# Designing a minibinder against UPF0225 protein GJA_15

The target is UPF0225 protein GJA_15, from Pseudomonadota.

Target sequence: MSTKTLPAACPCGGPAYASCCGPYVSGAAIAPTAETLMRSRYTAYTLRNETYLRTTWHPSTCPPDALFADEETVHWLGLEVKSALRLRQRKAESADQPEEINRDSVEFVARYKVNGRAQRLHEVSRFVREMGDGGLRWFYLDGSFPE

Starting binder sequence: NKQLRKLRRAKRRLRRIFRNWTRRGLSKGEKGWMYRLLVIQLAKSRMLIAKYKRKIRKSKGNKKEHRDNKRVLRLARRVKRFVKRLLRKLAKMQ

Predicted starting complex, target first:
Amino acid sequence: MSTKTLPAACPCGGPAYASCCGPYVSGAAIAPTAETLMRSRYTAYTLRNETYLRTTWHPSTCPPDALFADEETVHWLGLEVKSALRLRQRKAESADQPEEINRDSVEFVARYKVNGRAQRLHEVSRFVREMGDGGLRWFYLDGSFPE
Amino acid sequence: NKQLRKLRRAKRRLRRIFRNWTRRGLSKGEKGWMYRLLVIQLAKSRMLIAKYKRKIRKSKGNKKEHRDNKRVLRLARRVKRFVKRLLRKLAKMQ
């Protein structure tokens, strides 16, 4: 089933799309935290919104190739965010380090189906906050894949 | 054959991406995208292999269809092996 229309519930697991990821994906607002950006990028993947993914991708790491293949069929099942570990690390390292407030990591598990078979993506994503359109904003930098 | 064309297109895309990886490297940001692409392609290849094993058995009375189904199965297996190799290489990139 195609999910190309705008959803009522937010794909990321939050409240209604219009009051969750919608403002960020549409460009009406800038995601205020790395976690919010990560959730909105997951939502963008479910909507196949390549523009949002590229504009929130750090230029030094953004792939040059098209992000989606025409024949790909993916049914997204959900997102689980494990942000508690990062918050503890940030508090322990320093509140007075400006570079630390402009860097963050988000650990998540996304589940999806391809041709009826369940799949799992486990990633720890790094984010940086730098000057961009509309001021200081978060960008996806890269990820690592535990296990 | 429509499925054969789809597999050839997918293989060409994967080969192009691998060529770029070999010549220019893969940025850390590209790892996540590559992993998702490869996992999706692996799942598709596995399903096609199962499907076309069955279609080969059912098409014995039509020599052209039988041969075409064998070609699809062979290509799906090659794509699967290529994807698994790339996943192993990606896993070693720390």

Every structure and outcome described here is a computed prediction, and none has been tested by experiment.

## The binder's first and second helices

Round 1 makes two substitutions in the binder's helix 2, G29→A and G32→I. The starting design has no reliable placement on the target, so neither glycine can be assigned a partner. The pair is predicted to be harmful. The variant has no dependable placement either, which leaves no contacts to explain the result. The start remains the parent sequence, meaning the best design so far and the one on which the next round builds.

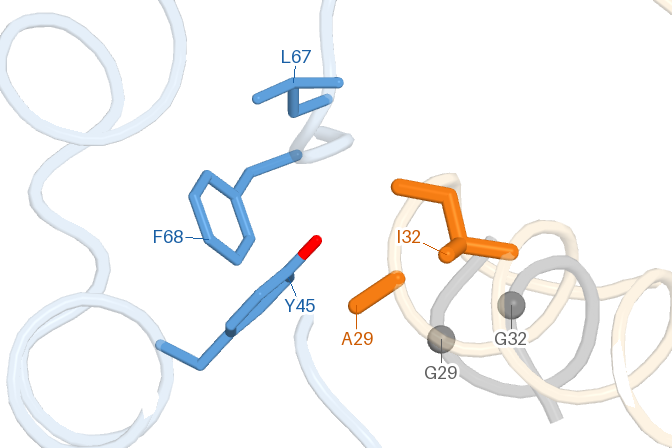
Binder substitutions G29→A and G32→I near target Y45, L67 and F68, with the old binder laid onto the new pose, old side chains in gray, new ones in orange and target residues in blue. Each close-up shows one of several predicted models, with close polar atoms joined by dashes; the discussion ignores those that don't recur across predictions.

Round 2 tries I17→S in helix 1, exchanging a branched hydrophobic side chain, which has no assignable contacts, for a small polar one. The modelled interaction gets weaker, and isoleucine stays. The binder's position is still uncertain, so the cause cannot be traced to the interface.

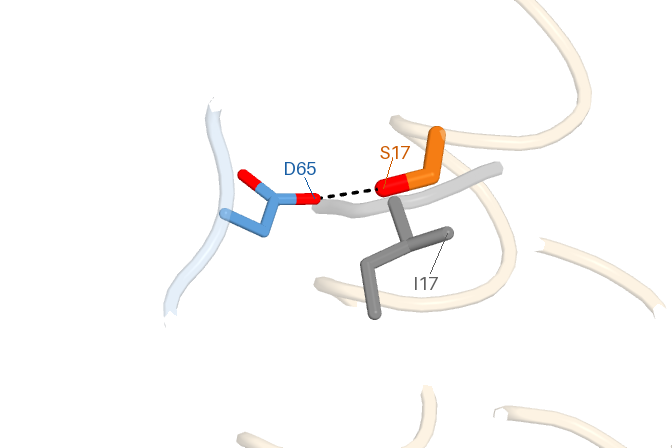
Binder substitution I17→S, shown with target D65.

Round 3 enlarges two alanines whose partners are likewise unknown, with A10→L in helix 1 and A43→Y in helix 2. Together they are predicted to be harmful, and both are dropped. The added bulk does not settle the binder on the target, and the two effects cannot be separated.

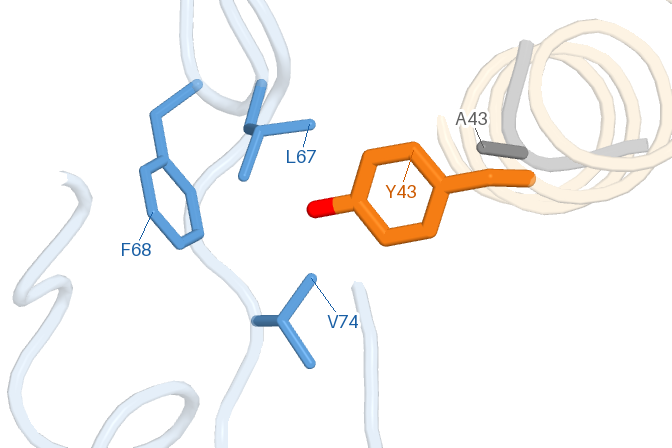
Binder substitution A43→Y near target L67, F68 and V74, with the old binder laid onto the new pose.

Round 4 makes M47→S in helix 2, replacing a long, flexible methionine that also has no defined partner. The modelled interaction gets much stronger, and this variant becomes the parent sequence. The binder now takes up a well-defined position, with its S47 resting against N115 in a target loop. A plausible reading is that the helix must approach this loop closely, and that serine leaves room where methionine does not.

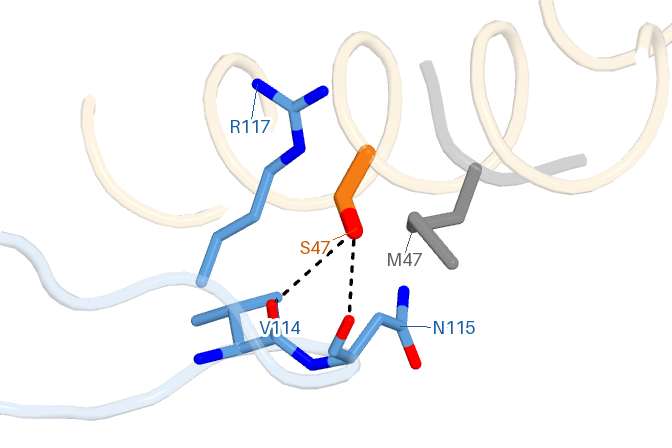
Binder substitution M47→S beside target V114, N115 and R117.

## Binder R36 and other basic residues facing the target

Round 5 tests R36→I in helix 2. In the parent sequence, binder R36 forms a salt bridge with target E123, hydrogen bonds to target Y45 and Y140, and lies against target L121 and F145. The substitution is predicted to be very harmful and is discarded. The binder loses its defined placement, probably because isoleucine can supply hydrophobic surface but has neither the charge nor the hydrogen bond donors of arginine.

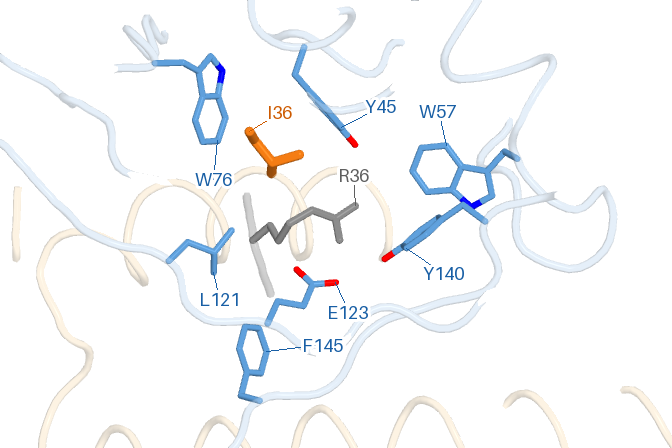
Binder substitution R36→I among target Y45, L121, E123, Y140 and F145.

Round 6 makes R36→W, offering a large aromatic side chain to the glutamate and tyrosines that the arginine engages on the target. The modelled interaction gets far weaker, so R36 remains. Again no reliable arrangement emerges. Tryptophan has bulk and can donate a hydrogen bond, but it is rigid and neutral, which suggests that filling the space is not enough.

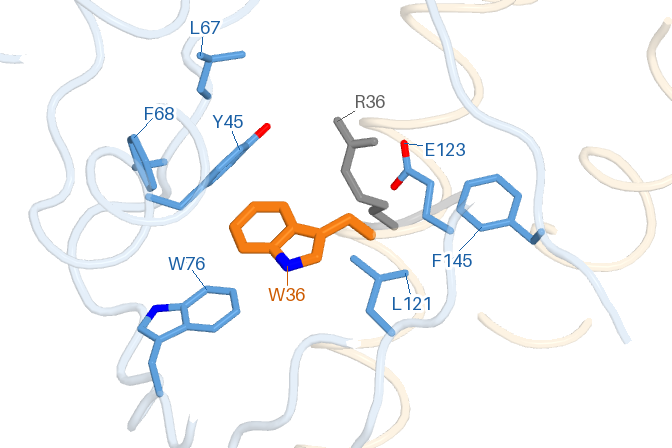
Binder substitution R36→W with target Y45, W76, L121, E123 and F145.

Round 7 combines R13→T with R36→F. Binder R13, in helix 1, hydrogen bonds to the backbone of target A66 and leans on target A69, while binder R36 holds its network around target E123. Predicted to be very harmful, the pair is not carried forward. The binder's position becomes uncertain, perhaps because threonine is too short to reach the target loop and phenylalanine has no polar tip, although this round cannot divide the blame.

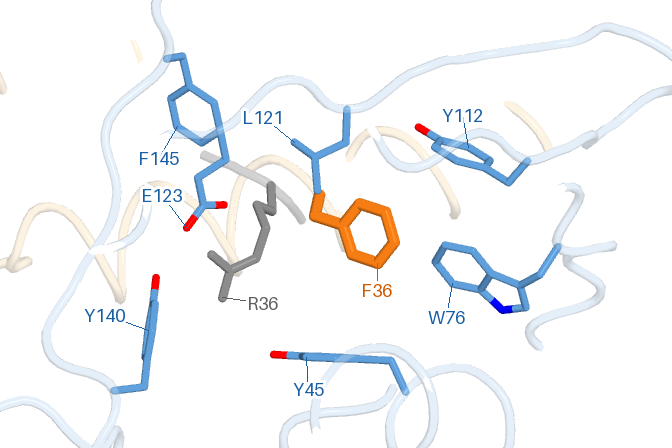
Binder substitution R36→F near target Y45, Y112, E123 and Y140.

Round 8 pairs R13→K with K44→Q. The binder's R13 touches target A66 and A69, and its K44, in helix 2, lies against target V114. The modelled interaction gets much weaker, and the parent sequence stands. There is no trustworthy placement from which to read new contacts. Lysine may fail to reproduce arginine's hydrogen bonding geometry, or glutamine may suit the valine poorly. Substitutions that look mild can evidently matter a great deal.

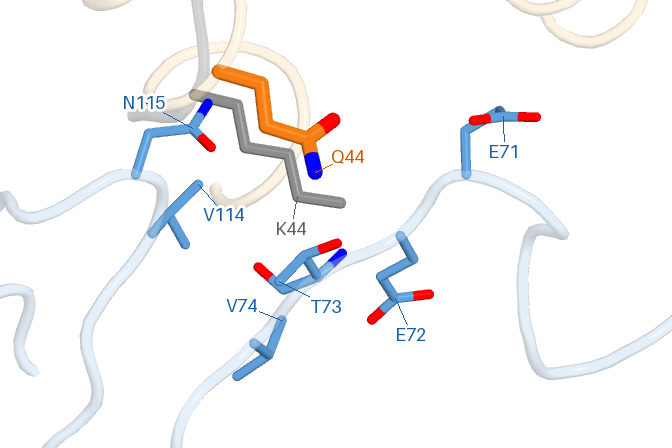
Binder substitution K44→Q with target E71, E72, V74, V114 and N115.

Round 9 introduces R13→D and R36→H, changing the binder arginines that reach target A66 and E123, respectively. This combination is predicted to be very harmful and is set aside. The binder again has no settled position. Aspartate brings a negative charge toward a target loop that already carries acidic residues, and histidine is short and mostly neutral, so either could be responsible.

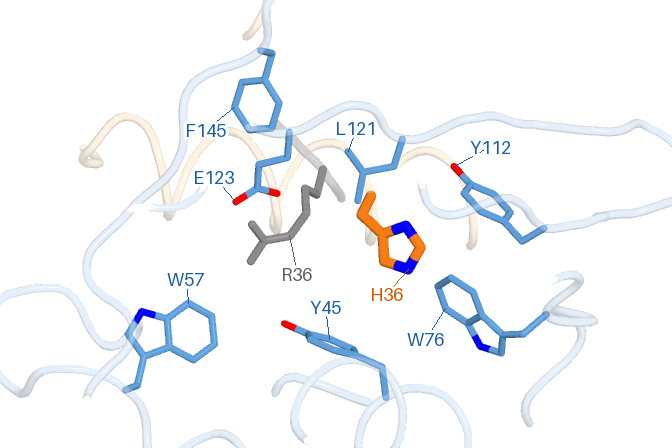
Binder substitution R36→H among target Y45, W57, W76, L121 and E123.

Round 10 makes R36→F alone, isolating the arginine that bonds to target Y45, E123 and Y140. The modelled interaction gets far weaker, and arginine is retained. This time the binder does keep a defined placement, with its F36 against target Y45, W76 and Y112. Elsewhere, binder K31 meets target F145 and binder W33 hydrogen bonds to the backbone of target L67, while binder R46 approaches the like charge of target R117 and binder R13 leaves target A69. The aromatic contacts apparently cannot make up for the lost salt bridge and hydrogen bonds. A site lined with rings can still favor a charged partner, a reading that fits every replacement tried here.

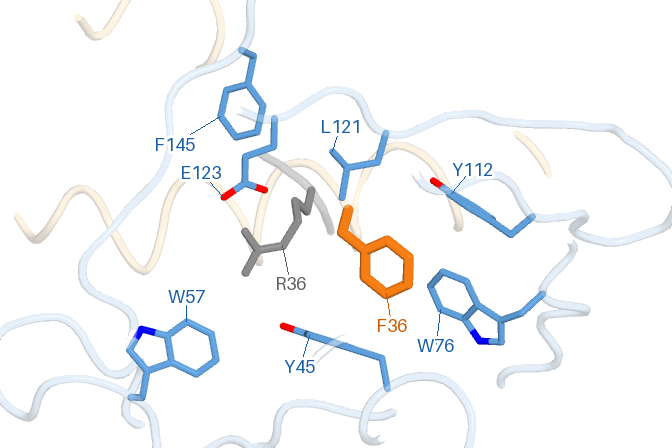
Binder substitution R36→F with target Y45, W76, Y112 and E123.

## The edges of the interface

Round 11 tries A50→E in helix 2, where the alanine only grazes target R117. The substitution is predicted to be harmless but brings no clear gain, so the parent sequence keeps A50. Although glutamate could in principle pair with that arginine, it makes no lasting contact with the target. Nearby opposite charges need not form a salt bridge, especially where water can compete for both.

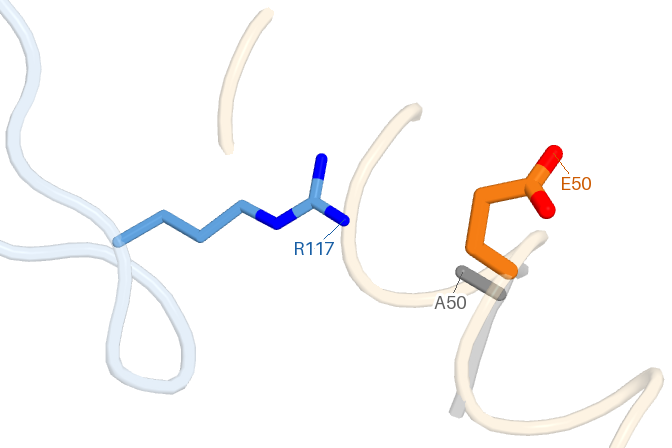
Binder substitution A50→E beside target R117.

Round 12 makes I17→A and E30→Q. Binder I17 rests on target D65, and binder E30, early in helix 2, rests on target P63. The modelled interaction gets much weaker, and neither substitution is kept. The new alanine only brushes target D65, the glutamine shifts to target T61, and binder W33 also loses its contact with D65. A looser fit against this target loop is a likely cause. Round 2 also hints that shrinking binder I17 is costly, but a contribution from E30→Q cannot be excluded.

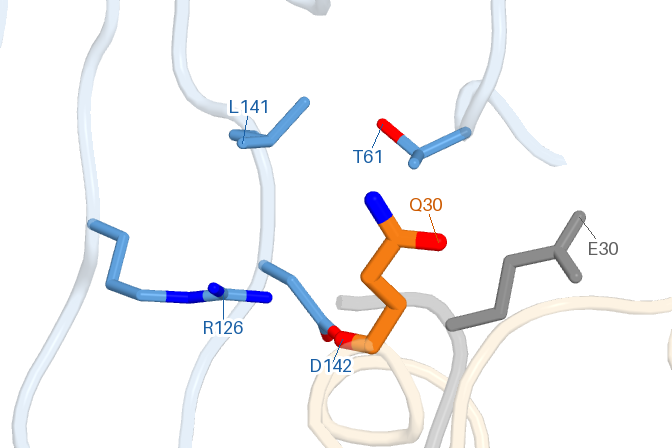
Binder substitution E30→Q with target T61, R126, L141 and D142, the old binder laid onto the new pose.

Round 13 couples K6→N in helix 1 with S47→Y in helix 2. The lysine makes glancing contact with target E71, and the serine sits against target N115. The pair is predicted to be very harmful and is dropped. Both new residues keep the same partners, and binder R16 even gains a salt bridge to target D65, so the contacts do not explain the loss. A preference for a small side chain at binder position 47 would fit both tyrosine and the earlier methionine, though K6→N is never tested separately.

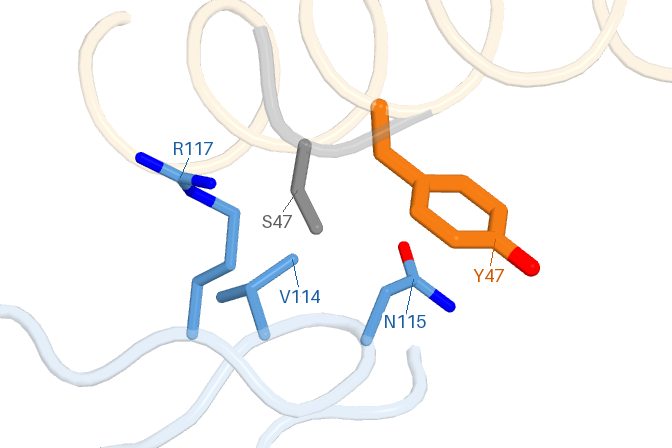
Binder substitution S47→Y beside target V114, N115 and R117.

Round 14 brings A10→D in helix 1 and S27→L in the loop that follows it. The alanine lightly touches target E71, and the serine skims target S60 and T61. With these substitutions the modelled interaction gets far weaker, leaving the parent sequence unchanged. Neither new residue holds a steady contact with the target, although binder R16 again pairs with target D65. Repulsion between the aspartate and target E71 is one possible cause, and a disturbed binder loop is another.

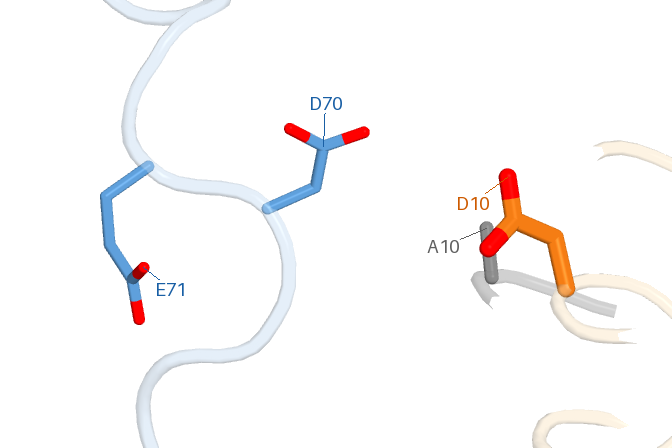
Binder substitution A10→D near target D70 and E71.

## Along the face of helix 2

Round 15 combines T22→E in helix 1 with K44→I in helix 2. The threonine has no regular partner on the target, while the lysine lies against target V114. The pair is predicted to be helpful, and both substitutions enter the parent sequence. Binder E22 stays clear of the target, and binder I44 keeps the contact with V114. Binder I40 moves from target V74 to W76, binder K28 withdraws from target D142 and the like-charged R126, and binder R54 comes close to another like charge, target R117. Isoleucine is plausibly a better hydrophobic match for valine, but the glutamate could also help by tempering the binder's large positive charge, so neither earns the credit alone.

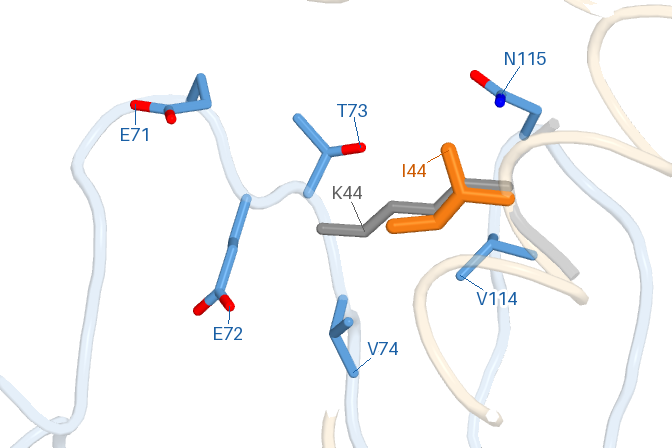
Binder substitution K44→I with target E71, E72, V74, V114 and N115.

Round 16 makes W33→Y, at a position where the binder's tryptophan lies against target W57, P63, D65 and L67. The modelled interaction gets stronger, and this becomes the new parent sequence. Tyrosine keeps the contacts with target W57, P63 and L67 and gives up the one with D65. Binder R13 loses a salt bridge to target E72 but gains a hydrogen bond to the backbone of target L67. Binder N20 now hydrogen bonds to target D65, and binder L48 reaches target N115. The smaller ring may preserve the hydrophobic fit while letting both helices settle more favorably.

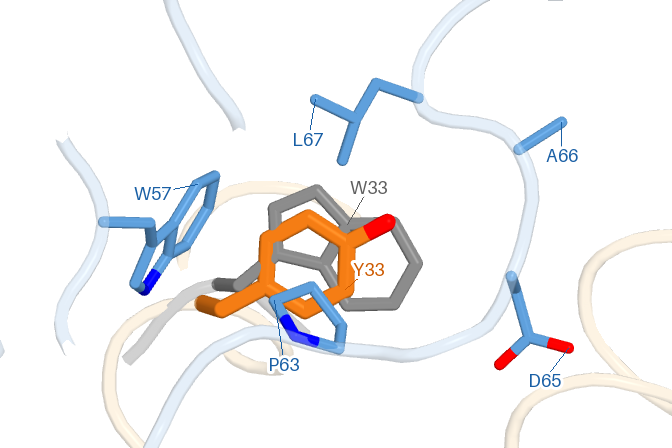
Binder substitution W33→Y among target W57, P63, D65, A66 and L67.

Round 17 tests A50→W, enlarging the alanine that just reaches target R117. The modelled interaction is essentially unchanged, and alanine stays. The tryptophan does lie against R117, but the added contact brings no evident benefit. Taken with the glutamate of round 11, this suggests a tolerant position that contributes little.

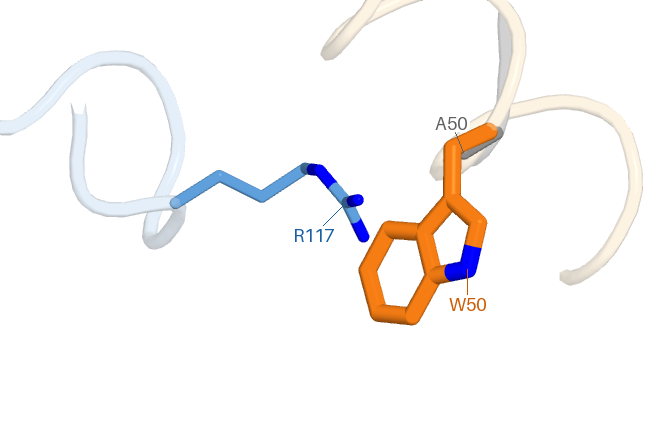
Binder substitution A50→W beside target R117.

Round 18 applies R36→F to the current parent sequence, in which the arginine still bonds to target Y45, E123 and Y140 and rests on target L121 and F145. The substitution is predicted to be very harmful and is not adopted. The binder can no longer be placed reliably, which suggests that the gains elsewhere have not relieved its dependence on this polar network.

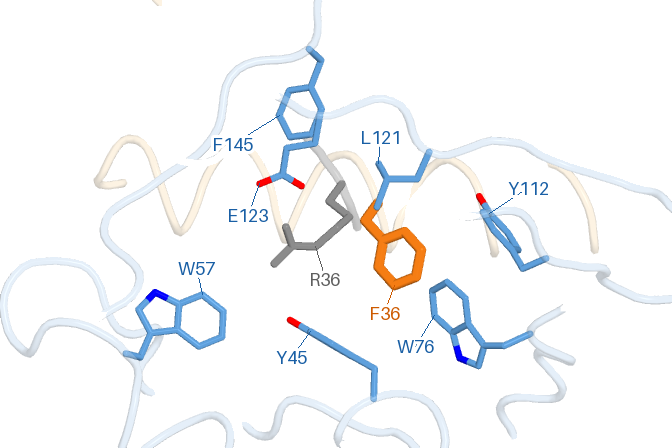
Binder substitution R36→F among target Y45, W76, L121, E123 and F145.

## The whole interface and what it asks of a binder

The best design overall is the one from round 16, which carries T22→E, W33→Y, K44→I and M47→S. Its modelled interaction is far stronger than that of the start, and its interface is predicted with confidence.

Final binder sequence: NKQLRKLRRAKRRLRRIFRNWERRGLSKGEKGYMYRLLVIQLAISRSLIAKYKRKIRKSKGNKKEHRDNKRVLRLARRVKRFVKRLLRKLAKMQ

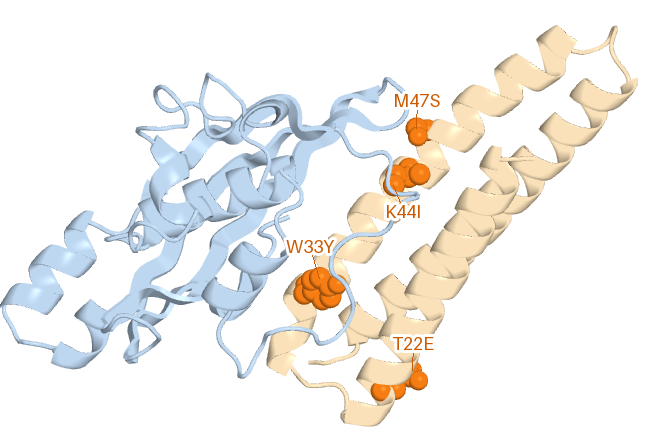
The whole final complex, with the target in pale blue, the binder in pale orange and the side chains that differ from the start as orange spheres.

The predictions favor a binder whose helix 2 carries most of the interface. The clearest preference is for arginine at binder position 36, where one long, positive side chain pairs with target E123, hydrogen bonds to target Y45 and Y140, and lies along target L121 and F145. Binder position 47 favors a small polar residue: in the final model its serine fits against target V114, N115 and R117 and hydrogen bonds to N115. At binder position 33, tyrosine is preferred to tryptophan against target W57, P63 and L67. Isoleucine at binder position 44 appears to suit target V114, though it is tested only alongside T22→E.

Helix 1 supports this arrangement along the target loop around D65. Here the predictions favor keeping binder R13, which hydrogen bonds to the backbone of target A66 and L67, and the bulk of binder I17, which rests on target D65. The case for R13 comes only from paired substitutions.

The predictions argue against aliphatic or aromatic replacements for binder R36, large side chains at position 47 and small ones at position 17. More tentatively, they disfavor acidic residues at binder positions 10 and 13, which face an acidic stretch of the target. Binder position 50 accepts either glutamate or tryptophan, but neither is predicted to strengthen binding.